# Tuning a nanobody against a BrnT family toxin

The target is a bacterial BrnT family toxin.

Target sequence: MWDWDEEKRRSNLAKHGVDFAAIEDFEWSSALIRTDARRDYSELREAALGLIGPRVHFVAFTRRSGRIRIICLRKANGREEKLWIAERGS

Starting nanobody, numbered sequentially along the chain: EVKLVESGGGLVQPGGSLRLSCAASGFTIKNYILGWYRQTPGKQRDLVADILGQDSLLYGDSVKGRFTISRDNTKNTVYLQMNSLKPEDTAVYYCAAMQLKSTYEEYWGQGTQVTVSS

In silico complex, binder last:
Amino acid sequence: MWDWDEEKRRSNLAKHGVDFAAIEDFEWSSALIRTDARRDYSELREAALGLIGPRVHFVAFTRRSGRIRIICLRKANGREEKLWIAERGS
Amino acid sequence: EVKLVESGGGLVQPGGSLRLSCAASGFTIKNYILGWYRQTPGKQRDLVADILGQDSLLYGDSVKGRFTISRDNTKNTVYLQMNSLKPEDTAVYYCAAMQLKSTYEEYWGQGTQVTVSS
């Protein structure tokens, strides 16, 4: 289901302190997802705000026919957290 | 027992509409990628549409603008609204649920026939 570029995983971990493997615990049912409408039709490029444990995270990914490729995973910043709370948290 | 059951298929005239339903039992759909696929004899299954979470929808090129996927987590059901149907939409339509985990798990329904013909 998930895949990623190993160099991206290491870079992301060094930069953000978050291992891509944490995506396993990402709560998709309450996530706020934005897609790029001008995408290649066979593949979506998306960003999501959602919970991993008690903290809102940002994930950038592409998906195609049930497969998801992780590009970036990090804790949400204050603006993103407020957006998620306004749309999903209450 | 995990089960997906499609319904709503049938015979319809070109330009007509159908709504397919897929009811899930034995698991909750809320954390799955849910999708509709179709297959004609001698060909592989093609993605028609899928939905991730509440907001992320993907459609096959030939159905975009005519078909709409949706989900109702309270009824544990996924839908496909098919408008402006064409003879080339004739196929067996399958519902699928694909778990969002590192271990790949997928569930498929038995399929429902859609025939678009005068």

Every structure and binding outcome here comes from computation rather than experiment.

## Round 1: I33Y

The binder's I33, in CDR1, rests against target loop residue G66 and becomes tyrosine. Relative to the starting design, our first baseline, I33Y is predicted to strongly disfavor complex formation. The variant has no reliable pose to read contacts from, but the aromatic ring may be too bulky for the space beside that loop. Isoleucine stays.

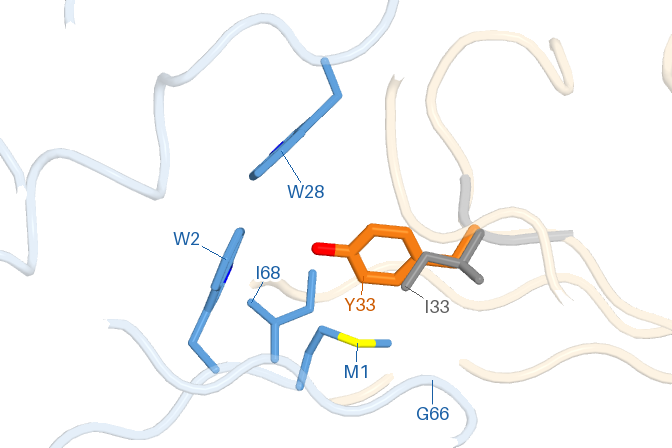
Binder change I33Y laid onto the earlier pose, with the old side chain gray, the new one orange, and target M1, W2, W28, G66 and I68 blue. In every panel, a dashed line is a polar contact in that particular model; the description keeps to bonds found in a majority of the models.

## Round 2: G53W, L57M and Y59M

In CDR2, the binder's G53 grazes target W28 and I33, its L57 brushes target L44 and R63, and its Y59 has no lasting contact. Following these changes, the complex is expected to be far less stable, so the baseline stands. No trustworthy pose emerges. Tryptophan in a glycine's place could easily clash, though the methionines may also contribute.

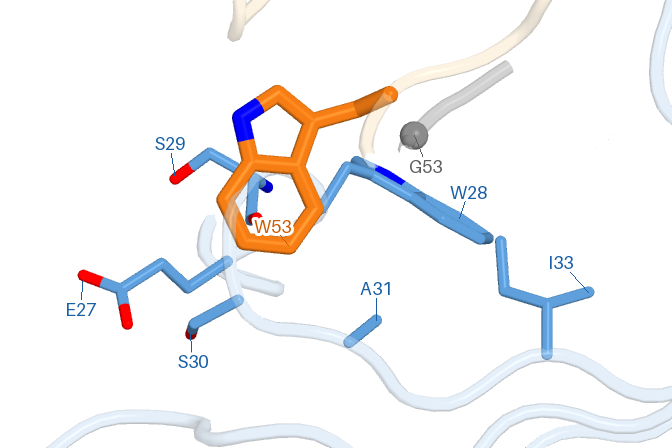
G53W overlaid on the earlier pose, near target W28, S29, A31 and I33.

## Round 3: N31M, I33T and D50S

The binder's N31 (CDR1) hydrogen-bonds to the backbone of target S29, its I33 meets target G66, and its D50 (CDR2) forms a salt bridge with target R63. In the prediction, these changes make the binder much less sticky, and none is kept. Its position on the target becomes uncertain. Lost charge, hydrogen bonding and hydrophobic surface are all plausible causes that this round cannot separate.

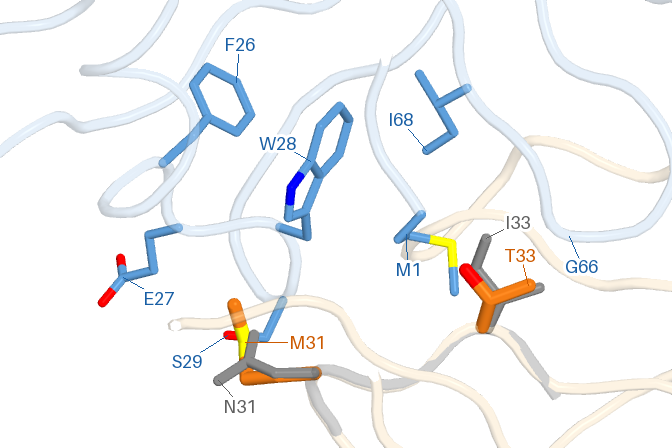
Binder changes I33T and N31M on the earlier pose, with target M1, W28, S29, G66 and I68.

## Round 4: L52Q

The binder's L52, in CDR2, nestles among target W28, I33, F61 and R63. The model estimates that L52Q sharply diminishes binding, so leucine remains. There is no dependable pose, but the likely problem is burying a polar amide in a largely hydrophobic patch, where it would shed water without finding good replacement partners.

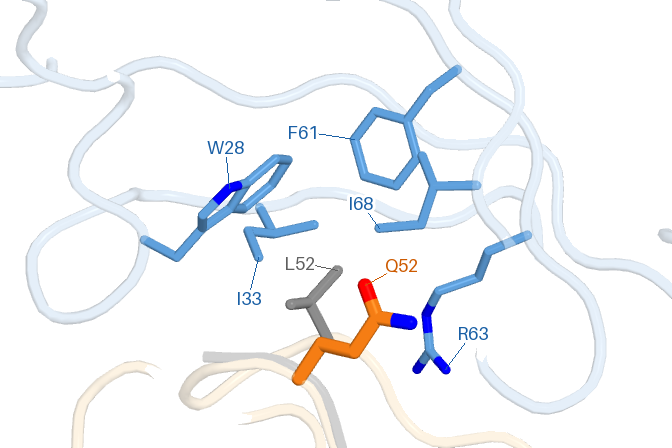
L52Q placed on the earlier pose, among target W28, I33, F61, R63 and I68.

## Round 5: S56G

The binder's S56, in CDR2, lies against target I33 and hydrogen-bonds to target E46 and R63, while its backbone also bonds to that arginine. With S56G, the binder is predicted to bind more strongly, and this becomes the baseline.

Glycine retains only the backbone bond. The binder's L58 shifts from target R64 to R63, and its N31 loses the bond to target S29. Those losses do not explain a gain. Perhaps glycine lets the loop settle more comfortably against target R63.

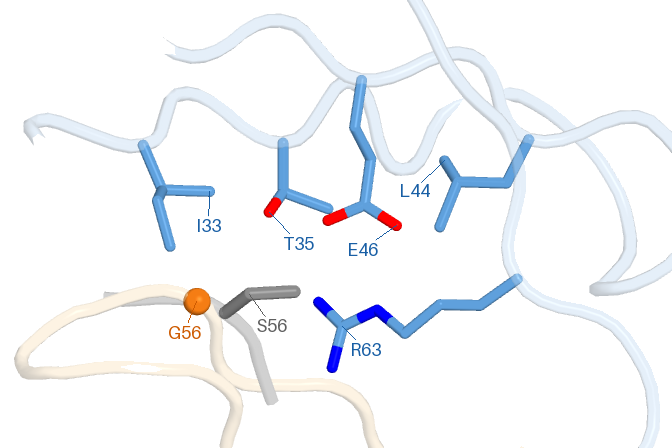
S56G beside target I33, T35, L44, E46 and R63.

## Round 6: D55Y

The binder's D55, also in CDR2, leans on target I33, hydrogen-bonds to its backbone and forms a salt bridge with target helix residue R88. The predicted effect of D55Y is a large decrease in binding, so aspartate stays. The variant cannot be placed reliably. Tyrosine lacks the charge for the salt bridge and probably fits poorly where a short carboxylate reaches the backbone.

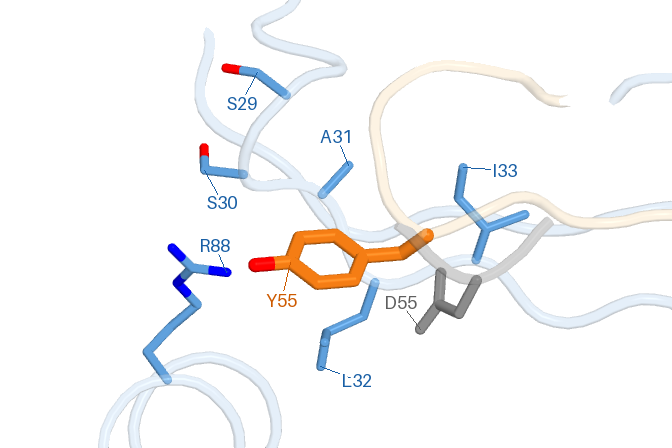
D55Y with target S29, S30, A31, L32, I33 and R88.

## Round 7: L58K

The binder's L58, in CDR2, now sits against target R63. Relative to the baseline, L58K seems to favor complex formation in the model, and it is carried forward. Lysine preserves the packing and adds a hydrogen bond to the backbone of target R63. Its carbon chain probably stands in for leucine while its amino group supplies a donor that leucine lacks.

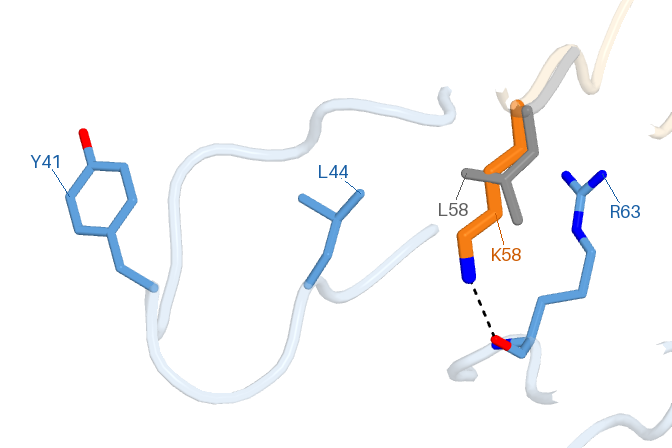
L58K near target Y41, L44 and R63.

## Round 8: K58R, K101S and Y104G

The binder's K58 engages target R63 as just described. In CDR3, its K101 only skims target M1, W2 and E24, and its Y104 rests on target M1. Following these changes, the modelled complex is more stable, and all three enter the baseline.

The new R58 keeps the packing and backbone bond, despite bringing its positive charge close to target R63. The binder's S101 makes a backbone-to-backbone hydrogen bond with target M1, while its G104 hardly reaches that residue and its L100 stops packing there. Smaller side chains may let the CDR3 backbone approach the target's N-terminus, but no single change can take the credit.

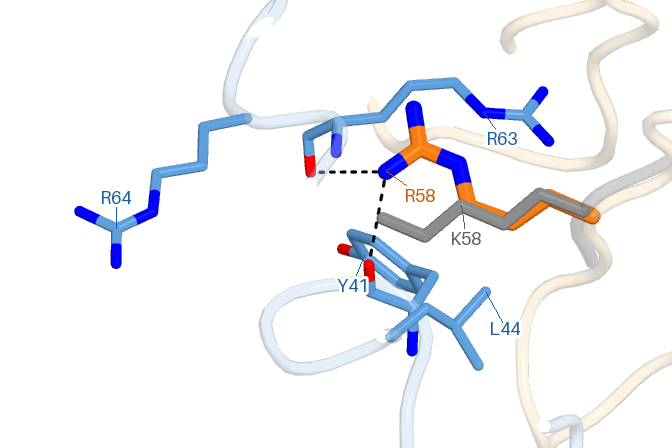
K58R with target Y41, L44, R63 and R64.

## Round 9: Q54L, Q99I and S102K

The binder's Q54 (CDR2) hydrogen-bonds to the backbone of target S29. In CDR3, its Q99 grazes target M1, and the backbone of its S102 bonds to target helix residue E24. Together the changes render the binder less sticky in the prediction, and they are dropped.

The new L54 lies against target R88, I99 remains marginal, and K102 keeps the E24 bond while adding a backbone bond to target M1. CDR1 rearranges too: binder N31 gains bonds to the backbone of target F26 and W28 and packs against the latter, but binder K30 leaves target S29 and binder I33 leaves target M1 and I68. The lost packing may outweigh the new bonds.

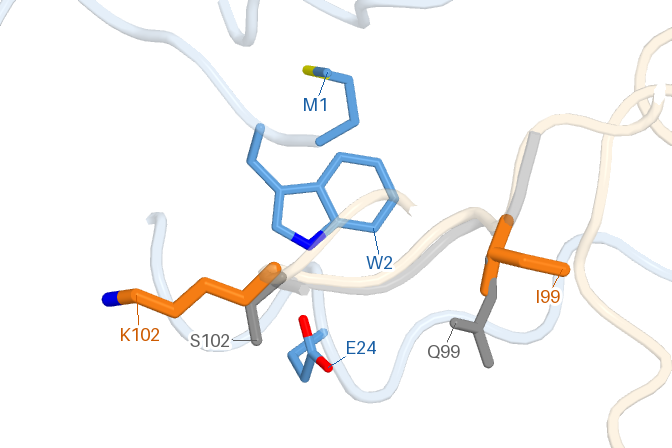
S102K and Q99I with target M1, W2 and E24.

## Round 10: Q54L

Here the binder's Q54, with its bond to the backbone of target S29, changes alone. The model estimates that Q54L leaves binding about the same, and the baseline keeps glutamine. Leucine makes only glancing contact with target S29 and R88. The hydrogen bond therefore looks dispensable, which points toward the CDR3 changes, or the combination, as the trouble in round 9.

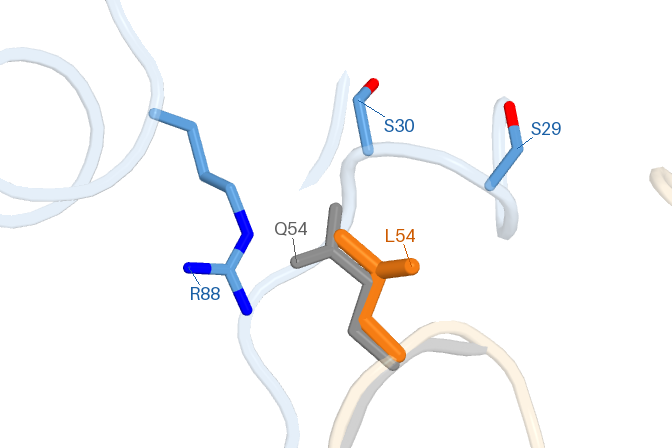
Q54L beside target S29, S30 and R88.

## Round 11: G53A

The binder's G53 lies just within reach of target W28 and I33. If it becomes alanine, the binder is expected to bind less strongly, so glycine stays. The added methyl presses against target I33, but an extra contact need not help. The spot may be too tight, or the loop may need glycine's backbone freedom. Either would fit round 2.

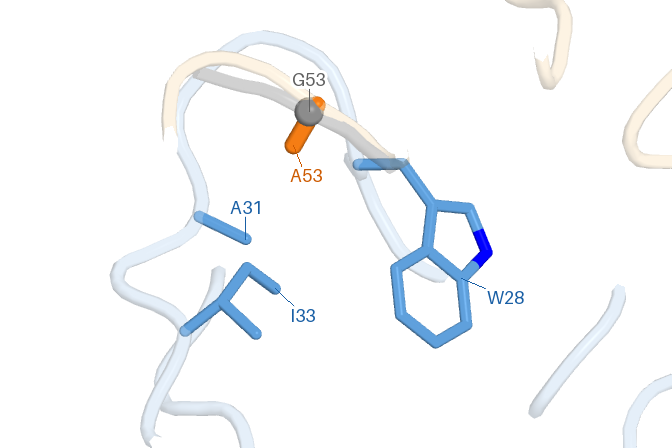
G53A near target W28, A31 and I33.

## Round 12: S101T

The binder's S101 pairs backbone to backbone with target M1. The computed change in binding for S101T is essentially none, and serine is retained. Threonine only brushes target M1, W2 and E24, while the neighbouring binder S102 takes over the bond to M1. That handover probably explains the even result.

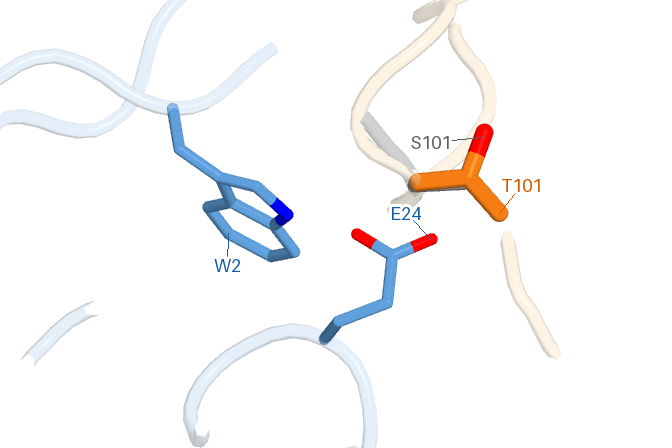
S101T with target W2 and E24.

## Round 13: Q99V

The binder's Q99 has only faint contact with target M1. Relative to the baseline, Q99V is predicted to disfavor complex formation, and it is not adopted. Valine is just as peripheral, while binder L100 regains packing with target M1 and binder K30 loses it with target S29.

Direct contacts do not explain this result. A hydrophobic, beta-branched residue here may alter the shape of CDR3, which would also fit Q99I in round 9.

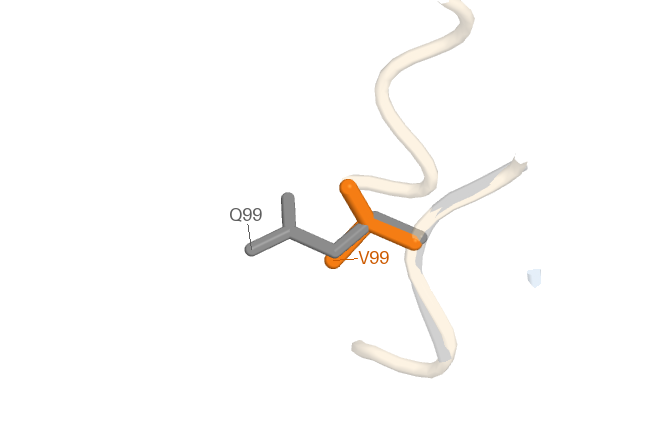
Q99V, with no target residue close enough to draw.

## Round 14: G53T, L100S and G104F

The binder's G53 skims target W28 and I33, its L100 lies against target W2 and W28, and its G104 grazes target M1. Following these changes, the complex is predicted to be much less stable, and the baseline holds. Without a credible pose, the causes are guesses. Threonine occupies a site where even alanine costs something, serine gives up hydrophobic contact with the tryptophans, and phenylalanine's share is unknown.

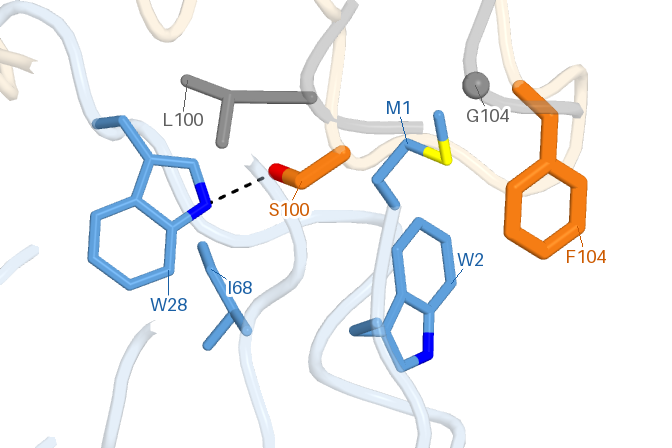
L100S and G104F with target M1, W2, W28 and I68.

## Round 15: D50G, D55S and R58L

The binder's D50 and D55 form salt bridges with target R63 and R88 respectively, and its R58 bonds to the backbone of target R63. These changes leave the modelled binder far less sticky, and all are discarded. No convincing pose results. Losing both carboxylates is a likely cause, although round 7 suggests that returning to leucine at position 58 also costs something.

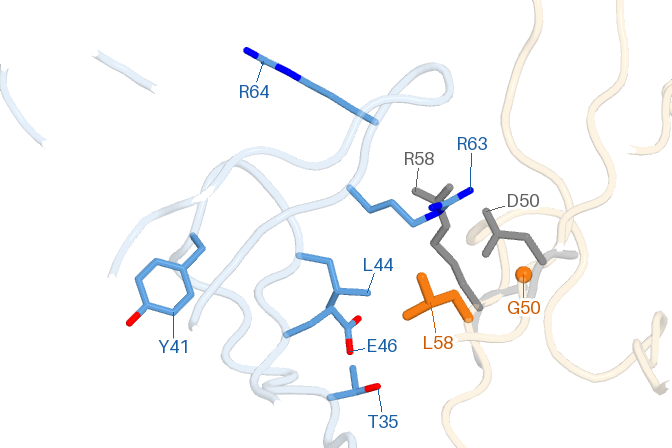
R58L and D50G among target T35, Y41, L44, E46, R63 and R64.

## Round 16: Y59E

The binder's Y59, in CDR2, has no persistent contact with the target. The model estimates that Y59E makes little difference to binding, so tyrosine stays. Glutamate finds no steady partner either, presumably because this position lies outside the interface.

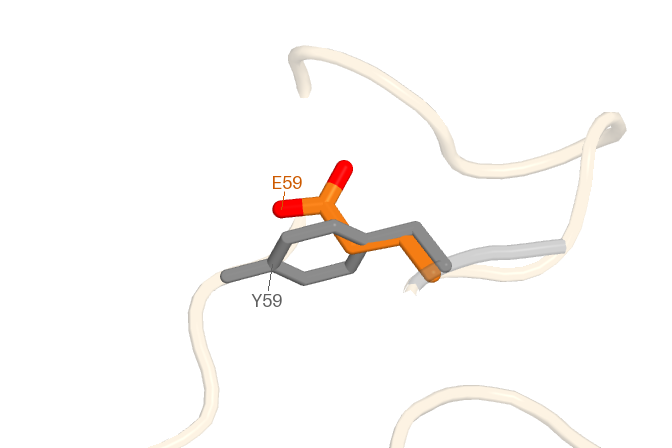
Y59E, with no target residue near enough to show.

## What this target wants from a binder

The best design is the baseline from round 8, which carries S56G, L58R, K101S and Y104G. It is predicted to bind far better than the start, with a confidently modelled interface.

Final sequence: EVKLVESGGGLVQPGGSLRLSCAASGFTIKNYILGWYRQTPGKQRDLVADILGQDGLRYGDSVKGRFTISRDNTKNTVYLQMNSLKPEDTAVYYCAAMQLSSTGEEYWGQGTQVTVSS

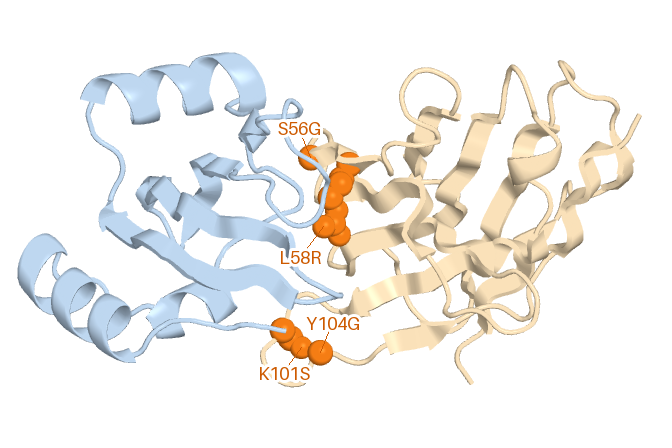
The final complex, with the target pale blue, the binder pale orange and side chains that differ from the start as orange spheres.

The predictions favor an interface built around CDR2. Binder position 52 wants a hydrophobic side chain such as leucine against target W28, I33, F61, R63 and I68. Aspartates at binder positions 50 and 55 complement target R63 and R88, though only 55 is tested alone. Glycine is preferred at binder positions 53 and 56, and position 58 suits lysine or arginine, long donors that reach the backbone of target R63.

Outside CDR2, the favored design sets binder I33 against target M1 and I68, places binder L100 against target W2 and W28, and bonds to target M1 and E24 through the CDR3 backbone. Small residues at binder positions 101 and 104 are favored as part of a combined change, while positions 54 and 59 tolerate the single substitutions tried.

On the binder, the predictions argue against tyrosine at 33 or 55, a polar residue at 52, added bulk at 53, a beta-branched hydrophobic residue at 99, and removing the aspartates that face the target's arginines.